# Substitutions in an antibody Fv against an H-type small acid-soluble spore protein

The target was an H-type small acid-soluble spore protein from Bacillaceae, or possibly one domain of it. Its site lay mostly on β-strands and mixed hydrophobic, polar and charged side chains.

Target sequence: MSQYKKVSTCCGSTIKEDKTCDCPCQLIIALFNLLYRVDAGVTRVLYNGRPVGLHGAVDYEDGGTATVKFTENGIEQTIIVDSANDNVLYSFENVTKIEVTCVGDTCVGSVGVNGMTEPCR

Starting Fv: VH: EVQLVQSGAEVKKPGASVKVSCKASGYTFTDYLIHWVRQAPGQGLEWIGYIYIYQDFATYRRKFQGRVTMTADTSTSTVYMELSSLRSEDTAVYYCARDDGDRYSYRGLYYWGQGTLVTVSS VL: DVQVTQSPSSLSASVGDRVTITCRSSQSIDYYNRPNSLSWYLHKPGKAPQLLIYEASNRASGVPDRFSGSGSGTDFTLTISSLQPEDFATYYCQQRRGYRLTFGQGTKVEIK

Predicted starting complex, target first:
Amino acid sequence: MSQYKKVSTCCGSTIKEDKTCDCPCQLIIALFNLLYRVDAGVTRVLYNGRPVGLHGAVDYEDGGTATVKFTENGIEQTIIVDSANDNVLYSFENVTKIEVTCVGDTCVGSVGVNGMTEPCR
Amino acid sequence: EVQLVQSGAEVKKPGASVKVSCKASGYTFTDYLIHWVRQAPGQGLEWIGYIYIYQDFATYRRKFQGRVTMTADTSTSTVYMELSSLRSEDTAVYYCARDDGDRYSYRGLYYWGQGTLVTVSS
Amino acid sequence: DVQVTQSPSSLSASVGDRVTITCRSSQSIDYYNRPNSLSWYLHKPGKAPQLLIYEASNRASGVPDRFSGSGSGTDFTLTISSLQPEDFATYYCQQRRGYRLTFGQGTKVEIK
């Protein structure tokens, strides 16, 4: 415990030396899936809320091409999944919104979260 | 002791609906998703769809889309599969089975219900 | 959906024979962060399918060590090293993509 006297991780950074992390961000271990089913031409909001760090993968299950947009620090970050590119890892900070738009046939898949962090101040 | 206990055999006429139940015990019901699989006489195993109980989310093989509905009752730890507009080709043994993995780690379908024979006769 | 195709569709064998069944997927199911999501099942009439192998090569609880699985990517094999009387059954491979499942058409193992 000598190197980590407060929280072990601070908004995606690692504190290695004998310095304490004074950033209020913490790893919130929240392993869950946001499964979606979105008809072609439709956009569905999966998350709209406080800024959070999100780390995980976007997965394709069935249907057309899903465009998954993360609003990170007010800027859209785009991940596209389909049958040929069916698993895309992501690591974003300060996400306030996640949207899925489908093209082609009804899109089924998930936004998997393997880790969630609070934003640093 | 994980158990999946299904409702009894059913005989239906073409055009009717059937609702098969699968009661789970021995584990935390909402932690796992349930698949439904059938086998018609002389045919192989056929996946129908799944229900992810935690999110109350179900999706189906395209062949069954529009005819099948999967629901869960958390108060009784029971999953239901309803198949409508029945045809003679729907005569099969219907199984529920628990998915023991997560989205990245698949451990197969170890726990199955005993099966429910649905007979559709004209 | 990823399709899986078994070979052969049926075979005849005697007790003590070594039996090999293959399963080929239409797309690779081995990926950096998603190991092979392929399972093998034994199925007899009147009983629920029995899981034999998961993740291509892991034996399920209670499965005898005469059953083994191998392969990765698109080509997978189930081997029964010495066939026993209780092993005459139909065998299925099954893949999972996300949570969606696809079964092979089955391989019937019959007494010669």
């Amino acid at each position: 415990m000598s190197q980590y006297k407060k929280v072990s991780t601070c908004c995606g950074s690692t504190i290695k030396e004998d310095k304490t992390c004074d950033c209020p961000c913490q790893l919130i271990i929240a392993l869950f899936n946001l499964l979606y089913r979105v008809d072609a031409g439709v956009t569905r909001v999966l998350y709209n809320g406080r800024p959070v760090g999100l780390h995980g993968a976007v997965d394709y299950e069935d249907g057309g091409t899903a465009t998954v947009k993360f609003t990170e620090n007010g800027i859209e970050q785009t991940i596209i999944v389909d049958s040929a590119n069916d698993n895309v890892l992501y690591s974003f900070e300060n996400v306030t919104k996640i949207e899925v738009t489908c093209v082609g046939d009804t899109c089924v898949g998930s936004v998997g979260v393997n880790g969630m962090t609070e934003p640093c101040r | 002791e994980v158990q999946l206990v299904q409702s009894g055999a059913e005989v239906k006429k073409p055009g009717a609906s059937v609702k098969v139940s699968c009661k789970a015990s021995g584990y935390t019901f909402t932690d796992y998703l349930i698949h439904w699989v059938r086998q018609a006489p002389g045919q192989g195993l056929e996946w129908i769809g799944y229900i992810y109980i935690y999110q109350d989310f179900a999706t189906y093989r395209r062949k069954f889309q529009g005819r099948v509905t999967m629901t869960a009752d958390t108060s009784t730890s029971t999953v239901y599969m309803e198949l409508s507009s029945l045809r003679s080709e729907d005569t099969a043994v219907y199984y529920c089975a628990r998915d023991d993995g997560d989205r990245y780690s698949y451990r197969g379908l170890y726990y199955w219900g005993q099966g429910t024979l649905v007979t559709v006769s004209s | 959906d990823v399709q899986v195709t078994q070979s052969p569709s049926s075979l005849s064998a005697s007790v003590g024979d070594r039996v090999t069944i293959t399963c080929r997927s239409s797309q690779s199911i081995d990926y950096y962060n998603r190991p092979n999501s392929l399972s093998w099942y034994l199925h007899k009439p009147g009983k629920a399918p029995q899981l034999l192998i998961y993740e291509a090569s892991n034996r399920a609880s209670g499965v005898p060590d005469r059953f083994s699985g191998s392969g990765s990517g698109t080509d997978f094999t189930l081997t029964i090293s010495s066939l026993q009387p209780e092993d005459f059954a139909t065998y299925y491979c099954q893949q999972r993509r996300g949570y969606r499942l696809t079964f092979g058409q089955g391989t019937k193992v019959e007494i010669k």

All structures and binding effects described here were predicted by computation, and none was measured in a laboratory. Binder residues are marked HC (heavy chain) or LC (light chain), and unmarked residues belong to the target. Numbering is sequential along each chain. Each variant was built on the best design so far, called the working design, and compared with it.

## HC p.Gln55Tyr

Against the working design, HC p.Gln55Tyr lost heavily on predicted binding. The glutamine, in CDR-H2, had rested against target Leu35 and hydrogen-bonded to its backbone. The variant could not be placed reliably on the target, perhaps because a rigid ring did not fit where a slender, flexible side chain had.

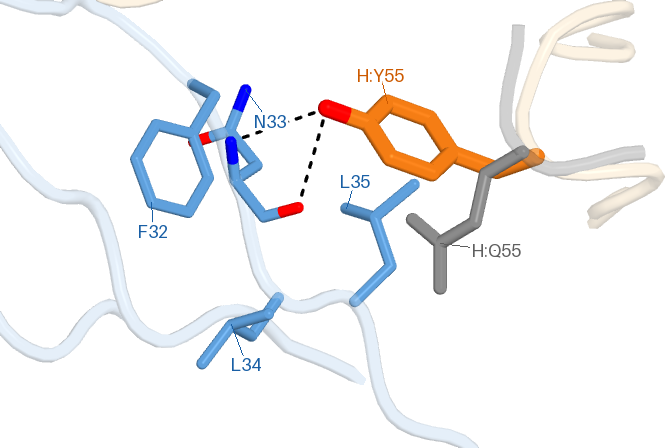
HC p.Gln55Tyr is shown near target Asn33, Leu34 and Leu35, with the old side chain gray, the new one orange and the target blue. These views use one predicted model apiece and draw its polar contacts as dashes; the description keeps to bonds found in a majority of the models.

## HC p.Phe57Tyr

When HC p.Phe57Tyr was applied, predicted binding fell sharply. The CDR-H2 phenylalanine had lain against target Leu35, Tyr36 and Arg37. Tyrosine adds only a hydroxyl, which may have been crowded or buried without a partner, although no dependable pose emerged to show this. Phenylalanine stayed.

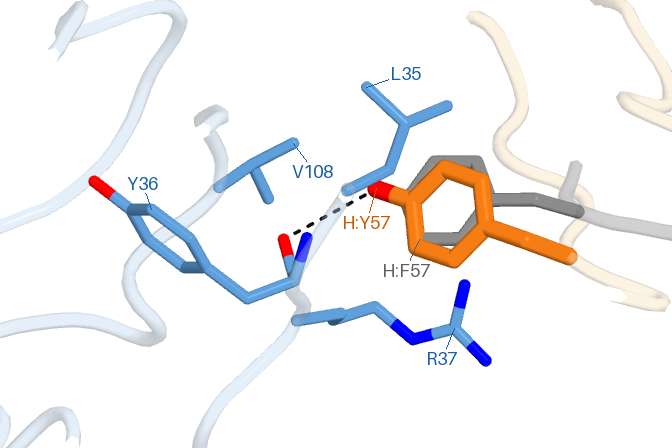
HC p.Phe57Tyr is shown with target Leu35, Tyr36, Arg37 and Val108.

## LC p.Asn33Ser

Computed binding strength for LC p.Asn33Ser seemed level with that of the working design. The CDR-L1 asparagine had only grazed target Asn87 and Leu89. Serine hydrogen-bonded to Asn87, and LC Tyr32 settled against Leu89, but these contacts brought no evident benefit and the variant was set aside.

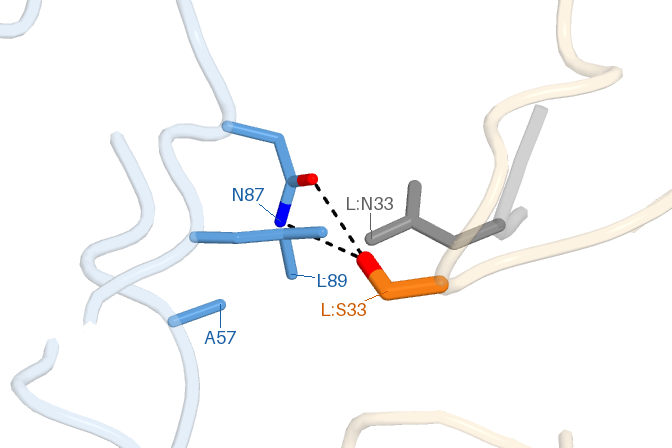
LC p.Asn33Ser is shown with target Ala57, Asn87 and Leu89.

## LC p.Tyr31Trp

By the model's reckoning, the LC p.Tyr31Trp variant bound about as well as the working design. The CDR-L1 tyrosine had made no lasting target contact, whereas the larger tryptophan reached Asp86 and Asn87. Covering such polar residues probably offered little hydrophobic reward, and tyrosine was retained.

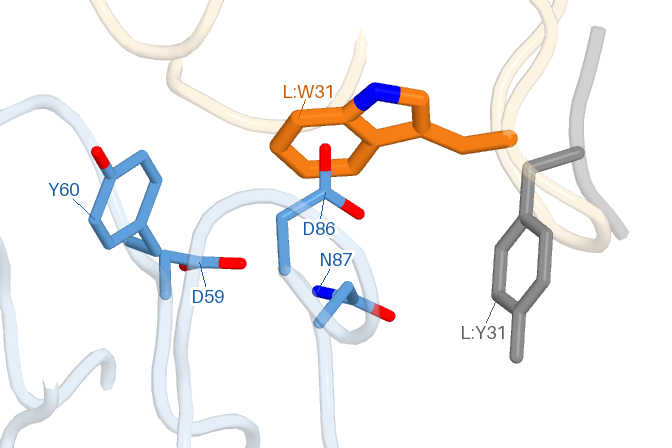
LC p.Tyr31Trp is shown with target Asp59, Tyr60, Asp86 and Asn87.

## LC p.Gln27Phe

Against the working design, LC p.Gln27Phe likely tied on predicted binding. The CDR-L1 glutamine had brushed target Ser83, and phenylalanine leaned on Asp86 instead. A nonpolar ring is an indifferent partner for a carboxylate, which may explain the tie. The working design was unchanged.

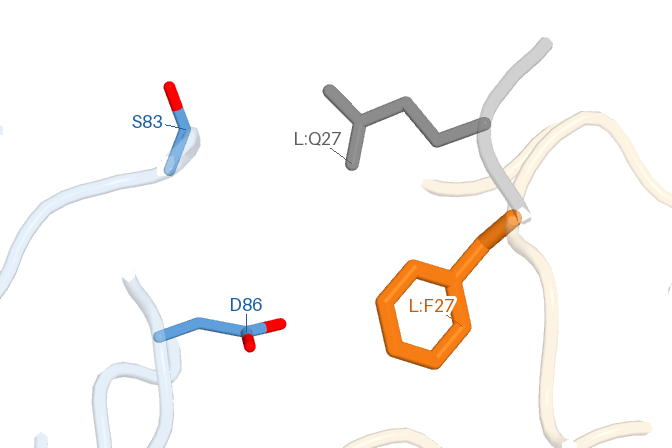
LC p.Gln27Phe is shown with target Ser83 and Asp86.

## HC p.Phe57Thr, LC p.Arg34Asn and LC p.Arg97Leu

When HC p.Phe57Thr, LC p.Arg34Asn and LC p.Arg97Leu were applied together, predicted binding dropped steeply. HC Phe57 had covered target Leu35, Tyr36 and Arg37, and LC Arg34 in CDR-L1 had formed a salt bridge with Asp59. LC Arg97 in CDR-L3 had paired with Asp86, touched Tyr60 and hydrogen-bonded to the Ser83 backbone. Without the ring and both charges, the variant had no credible pose and was discarded, but no single substitution could be blamed.

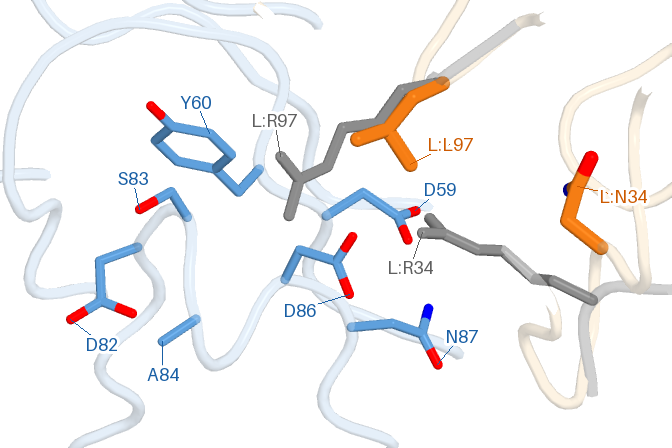
LC p.Arg97Leu and LC p.Arg34Asn are laid onto the earlier design's pose, near target Asp59, Tyr60, Ser83 and Asp86.

## HC p.Tyr50Asn

Modelled binding strength for HC p.Tyr50Asn seemed far lower than for the working design. The CDR-H2 tyrosine had contacted target Leu35 and Glu61 and hydrogen-bonded to the latter. Asparagine was presumably too short to do the same, though the variant's placement was uncertain. The starting Fv remained the working design.

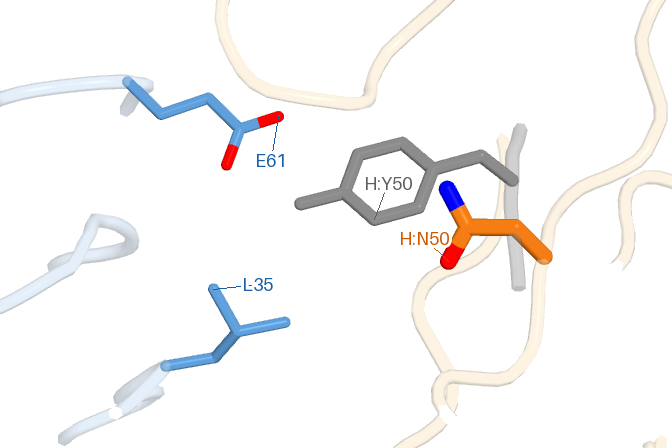
HC p.Tyr50Asn is shown with target Leu35 and Glu61.

## HC p.Asp102Val

By the model's reckoning, HC p.Asp102Val made a stronger binder than the working design. The CDR-H3 aspartate had lacked a stable target partner. Valine packed against Leu35 and formed a backbone-to-backbone hydrogen bond with target Asn33, suggesting that a nonpolar side chain let the loop settle beside the leucine.

The pose also shifted. LC Tyr32 and LC Asn33 gained contacts, while HC Tyr50 and HC Gln55 stopped packing against Leu35 and HC Ala58 lost its bond to Arg37. Valine was carried forward.

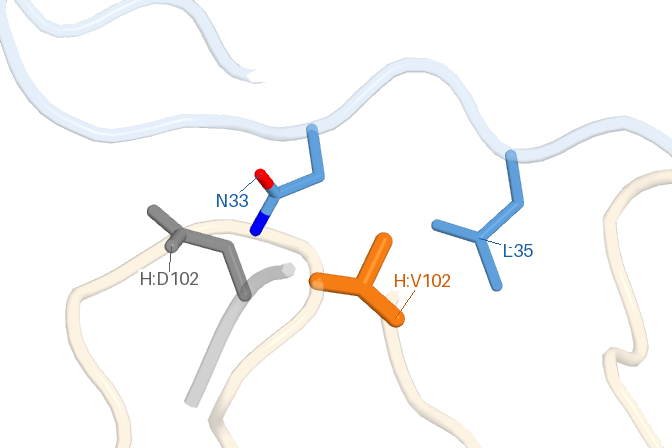
HC p.Asp102Val is shown with target Asn33 and Leu35, the old binder laid onto the new pose.

## HC p.Tyr50Phe

Against the working design, HC p.Tyr50Phe likely lost on predicted binding. Tyrosine had touched and hydrogen-bonded to target Glu61, whereas phenylalanine lay against Leu35. Together with the asparagine variant, this suggested that the position needed both the reach of the ring and the hydroxyl at its tip. Tyrosine stayed.

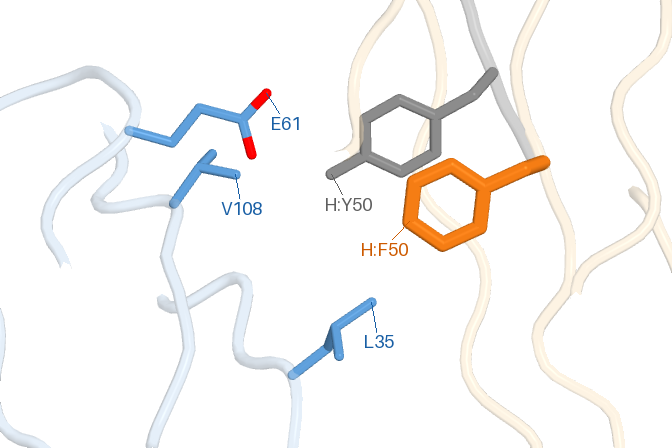
HC p.Tyr50Phe is shown with target Leu35, Glu61 and Val108.

## HC p.Leu33His

When HC p.Leu33His was applied, computed binding went down greatly. Both side chains at this CDR-H1 position only skimmed target Leu35, so direct contacts did not explain the loss. The pose moved, however, and HC Val102 lost its hold on target Asn33 and Leu35. The leucine, which was retained, may have supported CDR-H3.

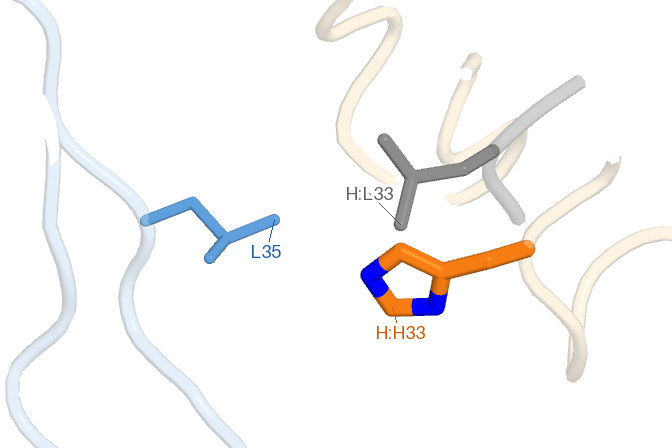
HC p.Leu33His is shown with target Leu35.

## HC p.Val102Thr

Predicted binding strength for HC p.Val102Thr seemed lower than for the working design. The pose shifted, and threonine kept neither the packing against target Leu35 nor the backbone bond to target Asn33. Threonine resembles valine in shape but has a hydroxyl in place of one methyl, so nonpolar character appeared to matter. Valine stayed.

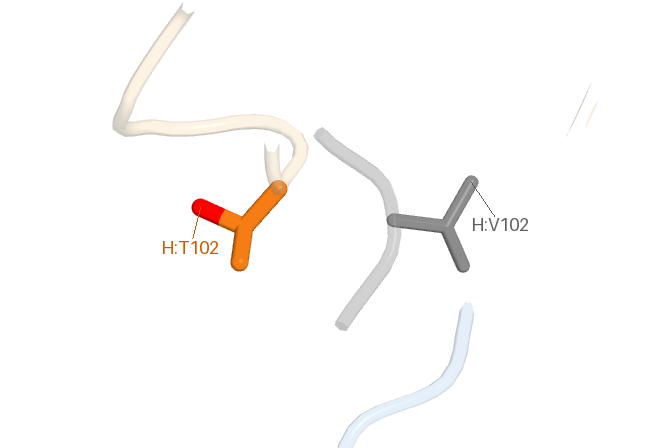
HC p.Val102Thr is shown with the old binder laid onto the new pose and no target residue near enough to draw.

## HC p.Gln55Glu

By the model's reckoning, the HC p.Gln55Glu variant bound more strongly than the working design. Glutamine's hydrogen bond to the target Leu35 backbone gave way to a salt bridge with Arg44. Unlike the earlier tyrosine, glutamate kept the slender shape and added a complementary charge, which probably accounted for the gain. It was carried forward, although LC Arg34 lost a hydrogen bond to Ser110.

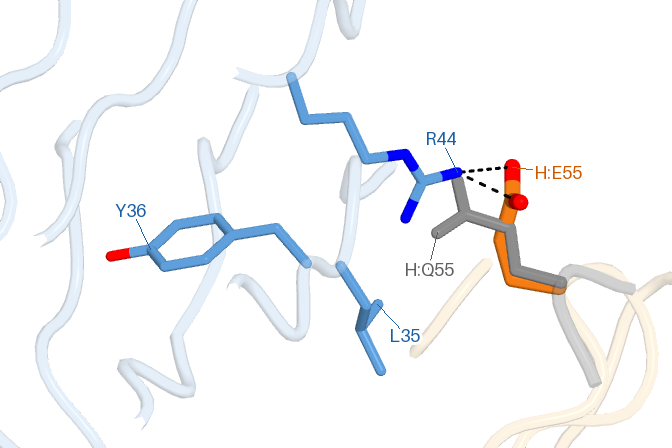
HC p.Gln55Glu is shown with target Leu35, Tyr36 and Arg44.

## LC p.Gly98Asn

Against the working design, LC p.Gly98Asn likely won on predicted binding. The CDR-L3 glycine had scarcely reached target Tyr60 and Glu61. Asparagine packed against Glu61, plausibly filling a gap with a suitably polar group. LC Tyr31 also gained a hydrogen bond to Asp86, while LC Tyr32 let go of Asn87 and LC Arg97 of Tyr60. Asparagine joined the working design.

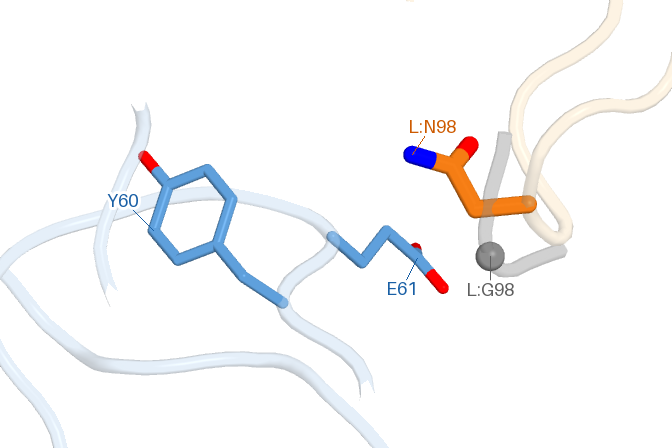
LC p.Gly98Asn is shown with target Tyr60 and Glu61.

## LC p.Arg100His

When LC p.Arg100His was applied, modelled binding went down. The CDR-L3 arginine had lain along target Glu61 and Asp62, forming a salt bridge with the latter. Histidine, shorter and mostly uncharged at neutral pH, made only glancing contact with Glu61. This acidic pair seemed to prefer a long, positive side chain, and arginine was kept.

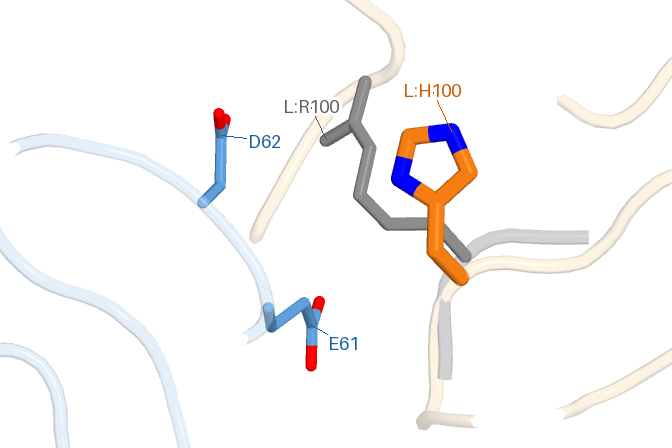
LC p.Arg100His is shown with target Glu61 and Asp62.

## HC p.Val102Asp

Computed binding strength for HC p.Val102Asp, a return to the starting residue, seemed lower than for the working design. Valine's packing against target Leu35 and backbone bond to target Asn33 gave way to faint contacts with Leu31 and Asn33. New packing by HC Arg103 apparently did not compensate, and valine remained.

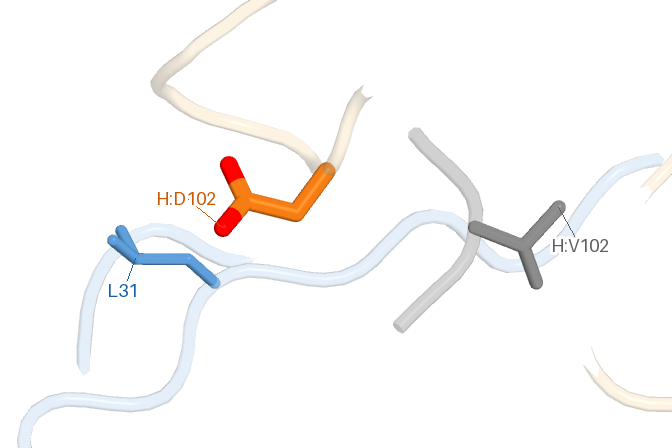
HC p.Val102Asp is shown with target Leu31, the old binder laid onto the new pose.

## HC p.Phe57Trp, LC p.Tyr31Ser and LC p.Asn33Gly

By the model's reckoning, combining HC p.Phe57Trp, LC p.Tyr31Ser and LC p.Asn33Gly gave a stronger binder than the working design. Tryptophan kept the contacts with target Leu35, Tyr36 and Arg37 and extended to Val108. LC Ser31 still touched Asn87 but lacked tyrosine's bond to Asp86. LC Gly33 gave up contacts with Ala57 and Asn87 and merely brushed Asn114, while LC Tyr32 regained Asn87. The broader ring may have helped, but no substitution was tested alone. All three were kept.

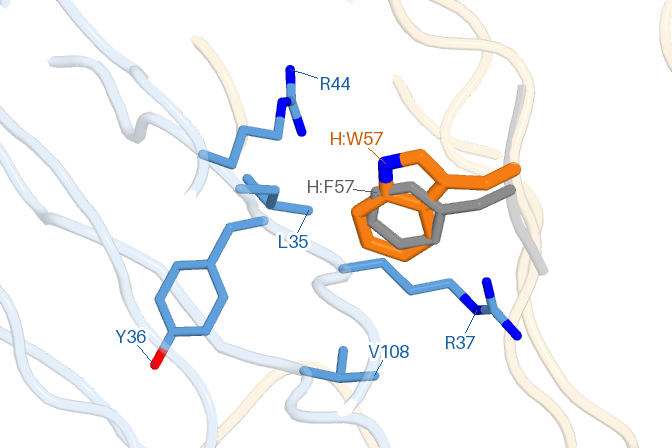
HC p.Phe57Trp is shown with target Leu35, Tyr36, Arg37, Arg44 and Val108.

## The final design and what the target favored

This last variant was the best overall, with a confidently modelled interface and far better predicted binding than the start. It carried HC p.Gln55Glu, p.Phe57Trp and p.Asp102Val, together with LC p.Tyr31Ser, p.Asn33Gly and p.Gly98Asn.

Final Fv: VH: EVQLVQSGAEVKKPGASVKVSCKASGYTFTDYLIHWVRQAPGQGLEWIGYIYIYEDWATYRRKFQGRVTMTADTSTSTVYMELSSLRSEDTAVYYCARDDGVRYSYRGLYYWGQGTLVTVSS VL: DVQVTQSPSSLSASVGDRVTITCRSSQSIDSYGRPNSLSWYLHKPGKAPQLLIYEASNRASGVPDRFSGSGSGTDFTLTISSLQPEDFATYYCQQRRNYRLTFGQGTKVEIK

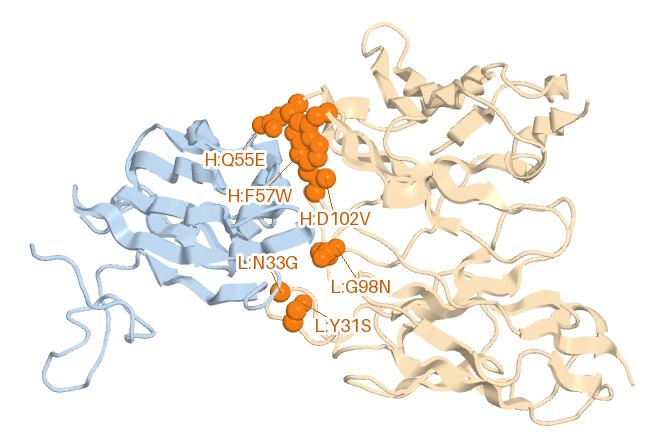
The final complex is shown with the target pale blue, the binder pale orange and side chains that differ from the start as orange spheres.

The predictions favored aromatic and nonpolar side chains around target Leu35: tyrosine at HC 50, which also bonded to Glu61, phenylalanine or tryptophan at HC 57, and valine at HC 102, whose backbone bonded to target Asn33. HC Tyr52 and LC Tyr99 completed this cluster but were never varied.

Around that center, the predictions favored complementary charges. HC Glu55 faced Arg44, and LC Arg100 faced Asp62, with polar LC Asn98 against Glu61. LC Arg34 and LC Arg97 paired with Asp59 and Asp86, though their separate contributions were untested.

The changes to avoid were tyrosine at HC 55 or 57, aspartate or threonine at HC 102, histidine at HC 33 or LC 100, and loss of the ring or hydroxyl at HC 50. Larger aromatic side chains in CDR-L1, beside target Asp86 and Asn87, added contact without improving predicted binding.